# A helical minibinder on a DUF507 family protein

The starting design is a 94-residue minibinder that lays its second and third helices against a largely helical face of a bacterial DUF507 family protein. All structures and outcomes described here are computed predictions, not measurements.

Target sequence: MEKYPEQSIAEKINKIVEETFKMIKDLEENKRIKILGTEEEIKKKLGLMFKKESEKKVEKDKSIWEASVAVREFLENALSEGLLEIQGESSEEKETNHTLLIERIKNNIYKFRSYWQF

Starting binder sequence: GIIERIEELQAIITALLDEAERLIDAGGDREEIKAILAEIQALLIEVGDLIIEEEERLAENPSAEKFERTKANARQLDRLYDRQEELVERLRQQ

Structure prediction before any mutation:
């Protein structure tokens, strides 16, 4: 795999959005969530989240935006707009699947941030 | 198991963060500090992957004890990432 060190911010966002959507599809395949919106709708919201992440590096001397806050905001919007649905036969199973989705997206926020640190 | 490995790696990360901070405070070699921060970053990614693996196992075989330990480890990972970002910013300001 060849990698150019001068990839634009837009290219990096596009890459991590594709990776994150693929992870969401894997969760649907494993029956943890159900995808109700279009790929375009979901990727647009993911893109806005990662764009906000890239912009916050400029204002970092008051770093109050945690990855878990960013993920919860994305997820609240996606759920309320009916783009995603947490699956589960019990409230416990739904809570577990909800947590798994949050942690997987959060991990990708951390991976995205690592593109900029060194 | 996975939880014990997660906890072991986070202890290693903490020690490396302590060392990086000490070098920054002492005005140490920038390239040495960058190397330590890069190693920390690789370990943070590994911990995140292990937490996801354990959460997938918990989705198949629930355990309240393991669920709470894994959530506690996820919160610790967030704190270690925050600490890493602070040290990176301090190095940039030099």

Binder helix 2 runs from the target's terminal Phe118, past Asn107, to Leu100 and Arg32. Helix 3 comes back alongside it, with binder Asp78 at target Lys106 and Tyr110, and binder Glu85 at target Arg113. Each step makes one substitution in the reference, the best design so far.

## The end of helix 3

The first step puts threonine in place of binder Arg92, and predicted binding is essentially unchanged. The arginine sits near the like charges of target Lys57 and Lys60, whereas threonine only grazes Gln117. Removing that apparent repulsion brings no evident gain, so Arg92 stays.

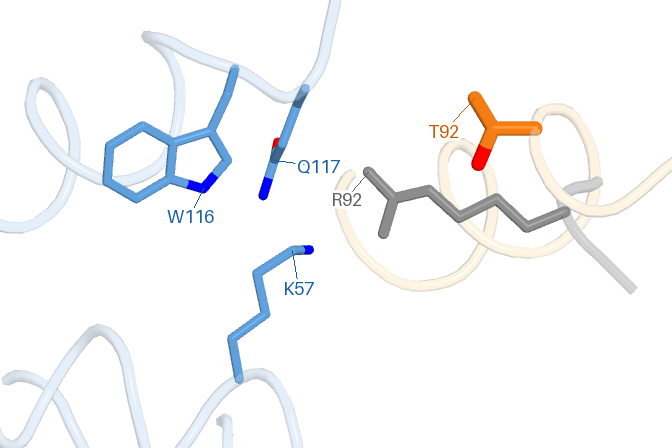
Threonine in place of Arg92, with the old side chain gray, the new one orange, and target Lys57, Trp116 and Gln117 blue. These views use one predicted model apiece and draw its polar contacts as dashes; the text follows the consensus of the predictions, so the two can differ.

## Along helix 2

Tyrosine in place of Gly48 is strongly disfavored by the calculation. The glycine lies just against target Asn107, and with tyrosine the binder cannot be placed reliably. The helices probably pass too close here to admit a ring.

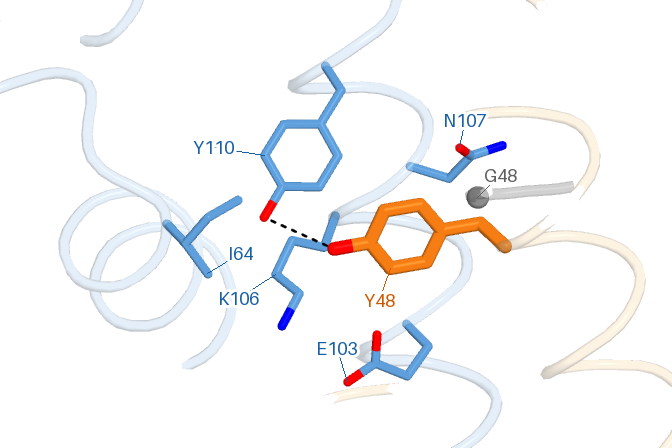
Tyrosine in place of Gly48, with target Glu103, Lys106, Asn107 and Tyr110.

Tyrosine in place of Ile45, a turn earlier, is expected neither to help nor to hurt. Isoleucine has no consistent partner, while tyrosine rests against target Lys111 and hydrogen-bonds to Ser114. The ring fits, but its added contacts bring no predicted benefit, and it is not kept.

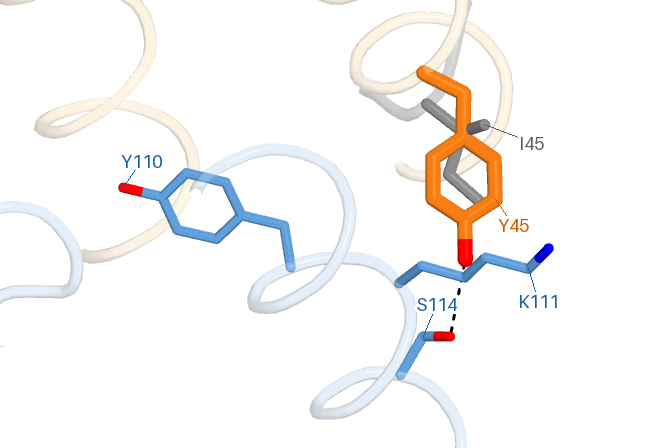
Tyrosine in place of Ile45, with target Tyr110, Lys111 and Ser114.

Tyrosine in place of Ala59, near the end of the helix, is predicted to destabilize the complex severely. Alanine brushes target Arg32, Thr96 and Asn97, and the variant has no dependable binding geometry. Crowding is again a plausible cause.

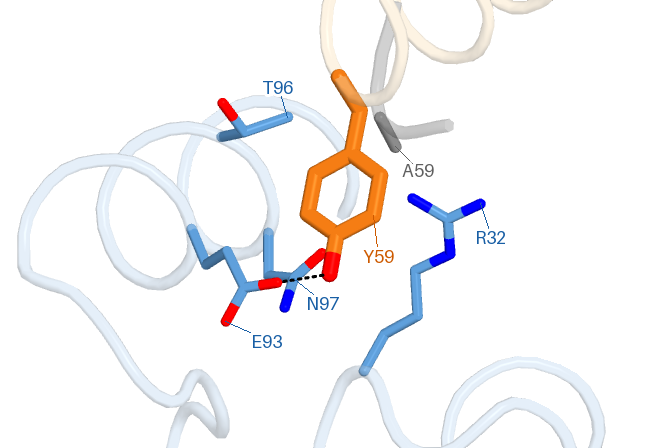
Tyrosine in place of Ala59, with target Arg32, Glu93, Thr96 and Asn97.

## The polar face of helix 3

Serine in place of Glu85 is predicted to weaken binding. The glutamate forms a salt bridge with target Arg113, and without it the binder's placement becomes uncertain. A short, neutral side chain presumably cannot replace that charge pair.

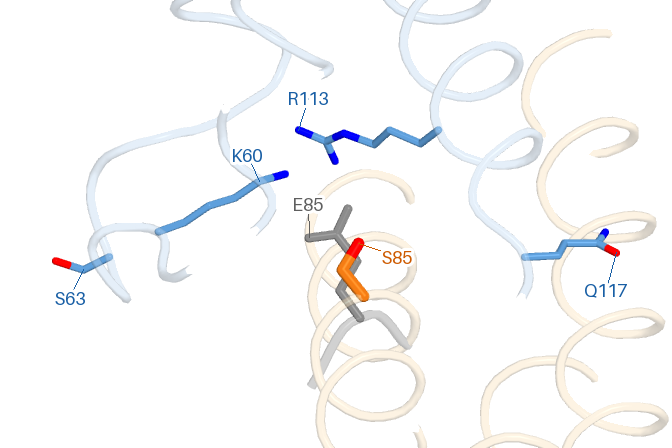
Serine in place of Glu85, with target Lys60, Ser63, Arg113 and Gln117.

Isoleucine in place of Asp78 is expected to reduce affinity sharply. The aspartate lies against target Lys106, pairs with its charge and hydrogen-bonds to Tyr110. The variant yields no trustworthy pose, likely because a hydrocarbon can supply neither polar interaction.

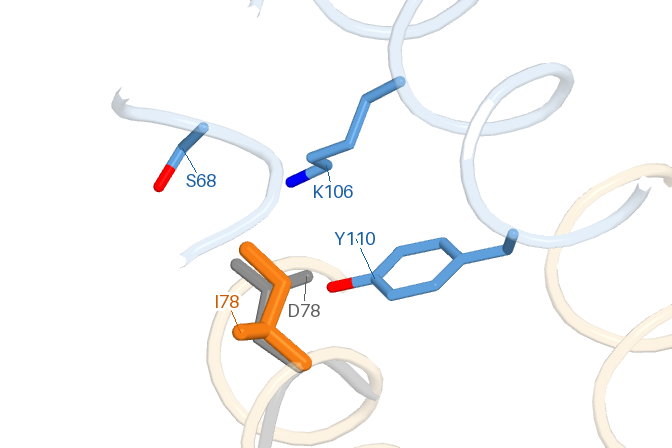
Isoleucine in place of Asp78, overlaid on the earlier design's pose, with target Ser68, Lys106 and Tyr110.

Serine in place of Ala74, a turn away, is favored by the calculation. Alanine hardly reaches target Glu103 and Lys106, but serine hydrogen-bonds to both. A hydroxyl can donate to a carboxylate and accept from an amino group while adding little bulk, which seems to suit this spot. Elsewhere, binder Phe67 settles against target Thr99, and binder Asp82 is no longer close to target Glu66. Both shifts also accompany the neutral Tyr45 variant, so the hydrogen bonds are the likelier explanation. The Ser74 design becomes the reference.

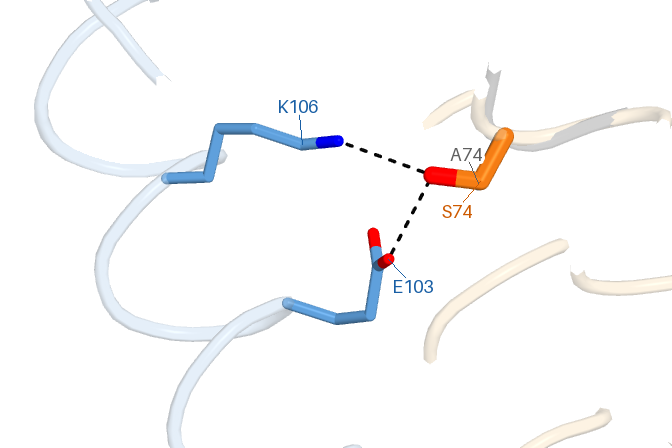
Serine in place of Ala74, with target Glu103 and Lys106.

## Around target Glu103 and Lys106

Leucine in place of Glu55, on helix 2, is predicted to strengthen binding greatly. In the reference, the glutamate only skims target Thr99, Leu100 and Glu103, and in the starting design its charge sits close to that of Glu103. Leucine packs against all three. The threonine methyl, the target leucine and the aliphatic stem of Glu103 offer a nonpolar surface, which Leu55 can probably cover without the cost of burying an acid beside another acid.

The surroundings adjust as well. Binder Glu56 regains a salt bridge to target Arg32, and binder Phe67 reaches target Thr96. On the other hand, binder Glu68 approaches the like charge of target Glu95, and binder Leu37 leaves target Phe118. Leu55 joins Ser74 in the reference.

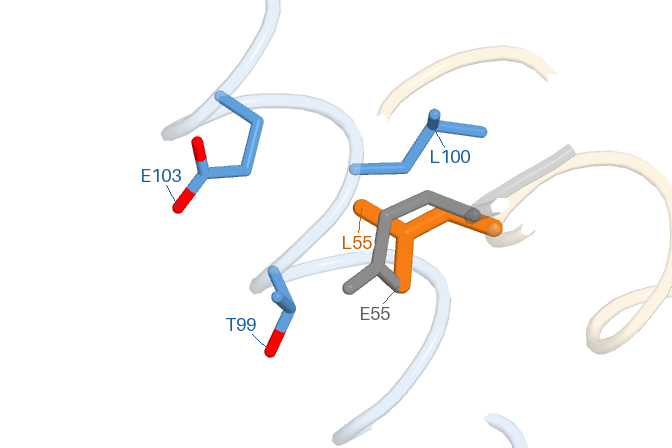
Leucine in place of Glu55, with target Thr99, Leu100 and Glu103.

Phenylalanine in place of Asp78, on helix 3 of this new reference, is expected to hurt. The ring packs against target Ile64, Lys106 and Tyr110, but gives up the salt bridge to Lys106 and the hydrogen bonds that aspartate now makes to Ser68 and Tyr110. Binder Ile51 also loses its contact with target Glu103. Together with the isoleucine result, this suggests that nonpolar packing does not repay the loss of the polar network. Asp78 is retained.

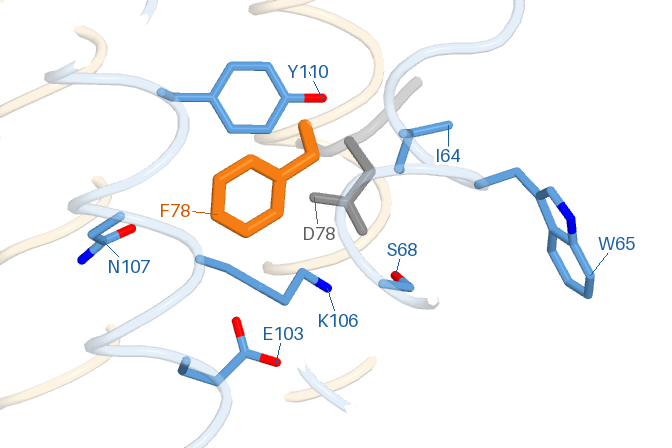
Phenylalanine in place of Asp78, with target Ile64, Ser68, Lys106 and Tyr110.

## The two ends of helix 2

Serine in place of Gln41 leaves predicted affinity about where it is. Glutamine leans on target Phe118, while the shorter serine has no lasting contact, so that packing appears dispensable.

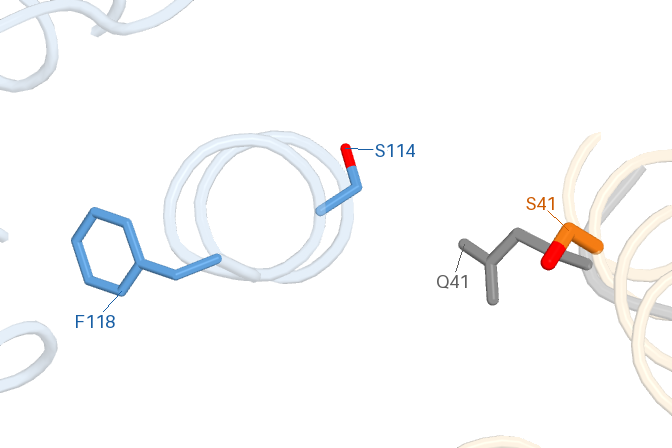
Serine in place of Gln41, with target Ser114 and Phe118.

Methionine in place of Gln41 is also neutral in the calculation. This flexible, nonpolar side chain lies against target Ser114 instead of Phe118, apparently trading one peripheral contact for another. The reference keeps glutamine.

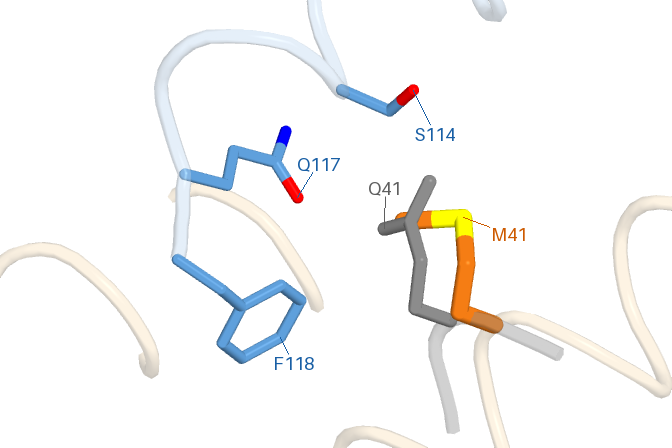
Methionine in place of Gln41, with target Ser114, Gln117 and Phe118.

At the other end of the helix, methionine in place of Leu58 has no clear effect on modelled binding. Both side chains only graze target Thr96. The salt bridges from binder Glu56 and Glu60 to target Arg32 disappear, which hints that they contribute little. Leu58 stays.

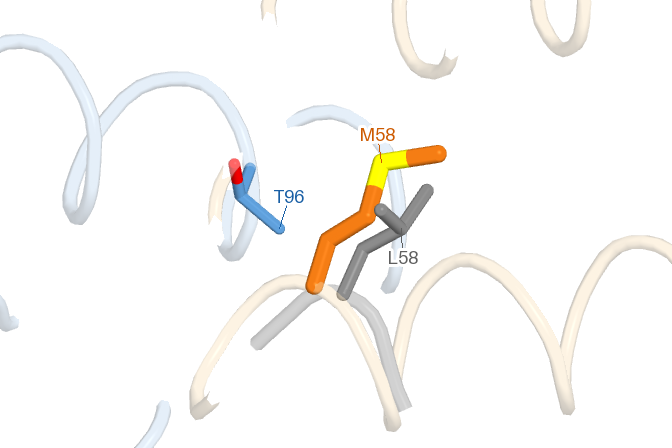
Methionine in place of Leu58, with target Thr96.

## The target's Ser63 loop and C-terminus

Histidine in place of Asp82, on helix 3, is neither favored nor disfavored by the calculation. Aspartate hydrogen-bonds to target Ser63 and rests on Ile64, whereas histidine makes only glancing contact with Lys62 and Trp65. The hydrogen bond from binder Asp78 to target Ser68 goes too, so none of these interactions looks essential. The reference is unchanged.

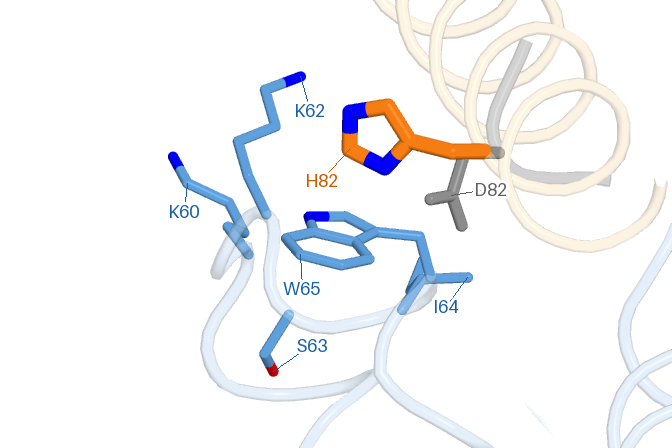
Histidine in place of Asp82, with target Lys62, Ser63, Ile64 and Trp65.

Glutamate in place of Gln41, on helix 2, is expected to make little difference. The acid loosens glutamine's contact with target Phe118 and merely brushes Ser114 and Gln117, while binder Leu37 returns to Phe118. Position 41 thus tolerates small, nonpolar and charged replacements, and none is carried forward.

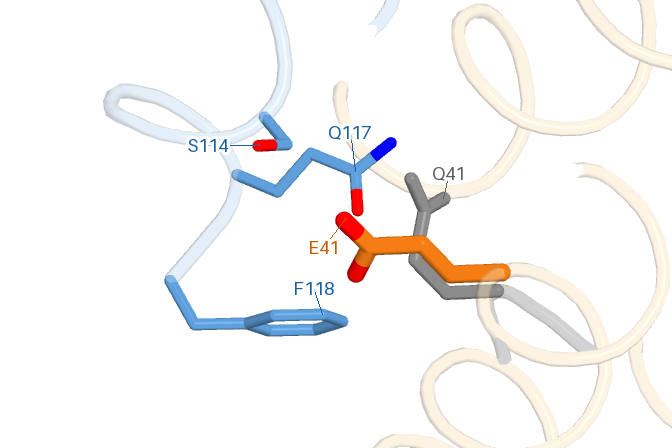
Glutamate in place of Gln41, with target Ser114, Gln117 and Phe118.

With aspartate in place of Glu85 on helix 3, the complex is predicted to be about as stable as before. The shorter acid keeps the salt bridge to target Arg113 and exchanges packing on Gln117 for a hydrogen bond. Set beside the earlier serine result, this suggests that charge matters more here than length. Glu85 remains.

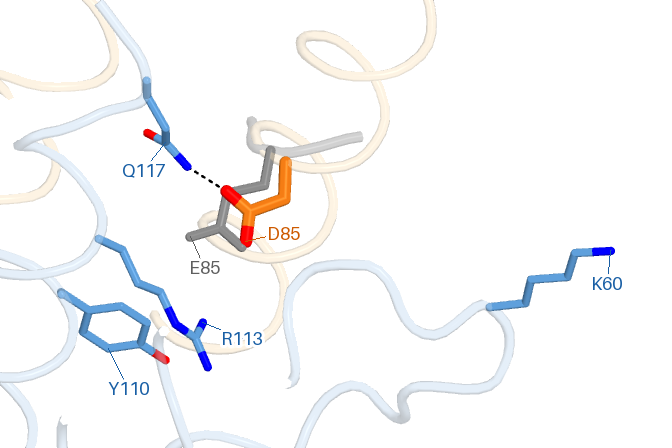
Aspartate in place of Glu85, with target Lys60, Tyr110, Arg113 and Gln117.

Serine in place of Glu89, a turn further along, does not appreciably shift predicted binding and is not adopted. Neither residue engages the target consistently, as befits a position outside the interface.

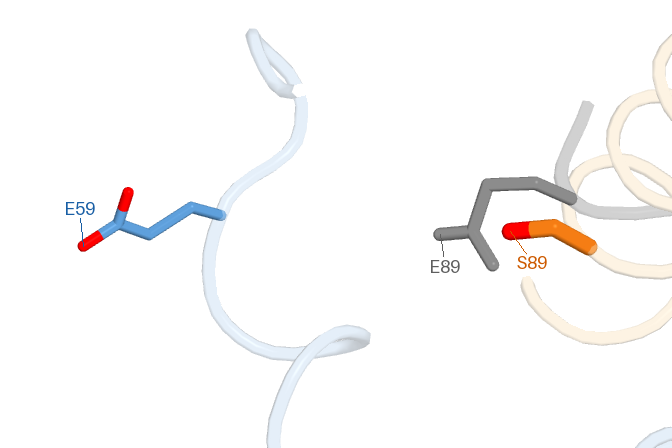
Serine in place of Glu89, with target Glu59.

Isoleucine in place of Gln84, also on helix 3, comes out level with the reference in the calculation. A faint contact with target Phe118 becomes a faint one with Gln117. The nonpolar side chain probably buries too little surface to matter, and Gln84 stays.

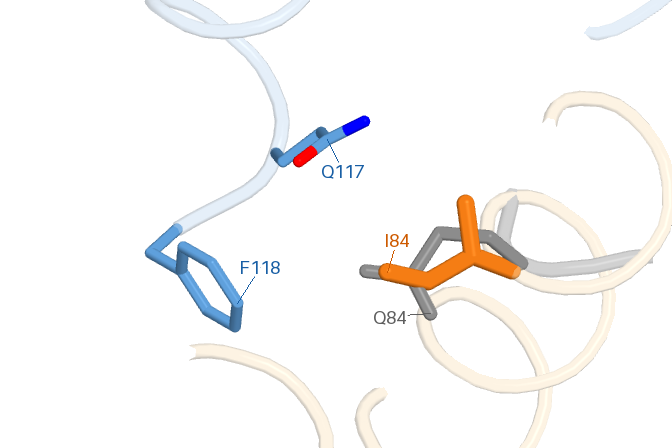
Isoleucine in place of Gln84, with target Gln117 and Phe118.

## The interface as a whole

The best design carries leucine in place of Glu55 and serine in place of Ala74. It is strongly favored over the start by the calculation, and its interface is predicted with confidence.

Final binder sequence: GIIERIEELQAIITALLDEAERLIDAGGDREEIKAILAEIQALLIEVGDLIIEELERLAENPSAEKFERTKANSRQLDRLYDRQEELVERLRQQ

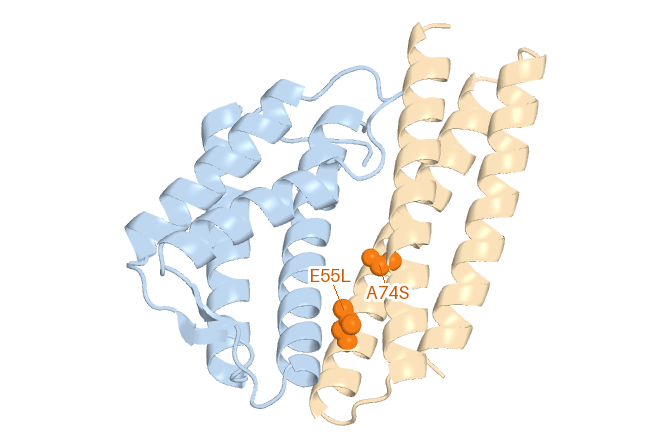
The final complex, with the target pale blue, the binder pale orange, and the side chains of Leu55 and Ser74 as orange spheres.

On helix 2, the predictions favor a nonpolar side chain such as leucine at position 55, covering target Thr99, Leu100 and Glu103. Binder Ile51, Ile52 and, from helix 3, Phe67 extend that packing, although no step varies them. Further along helix 3, the preference is polar: a small hydroxyl at 74 for target Glu103 and Lys106, aspartate at 78 for target Lys106 and Tyr110, and an acid of either length at 85 for target Arg113.

The substitutions tried at binder positions 41, 45, 58, 82, 84, 89 and 92 change predicted binding little, even where contacts come or go. The predictions argue against a bulky ring in place of Gly48 or Ala59, a nonpolar residue at 78, and loss of the acid at 85.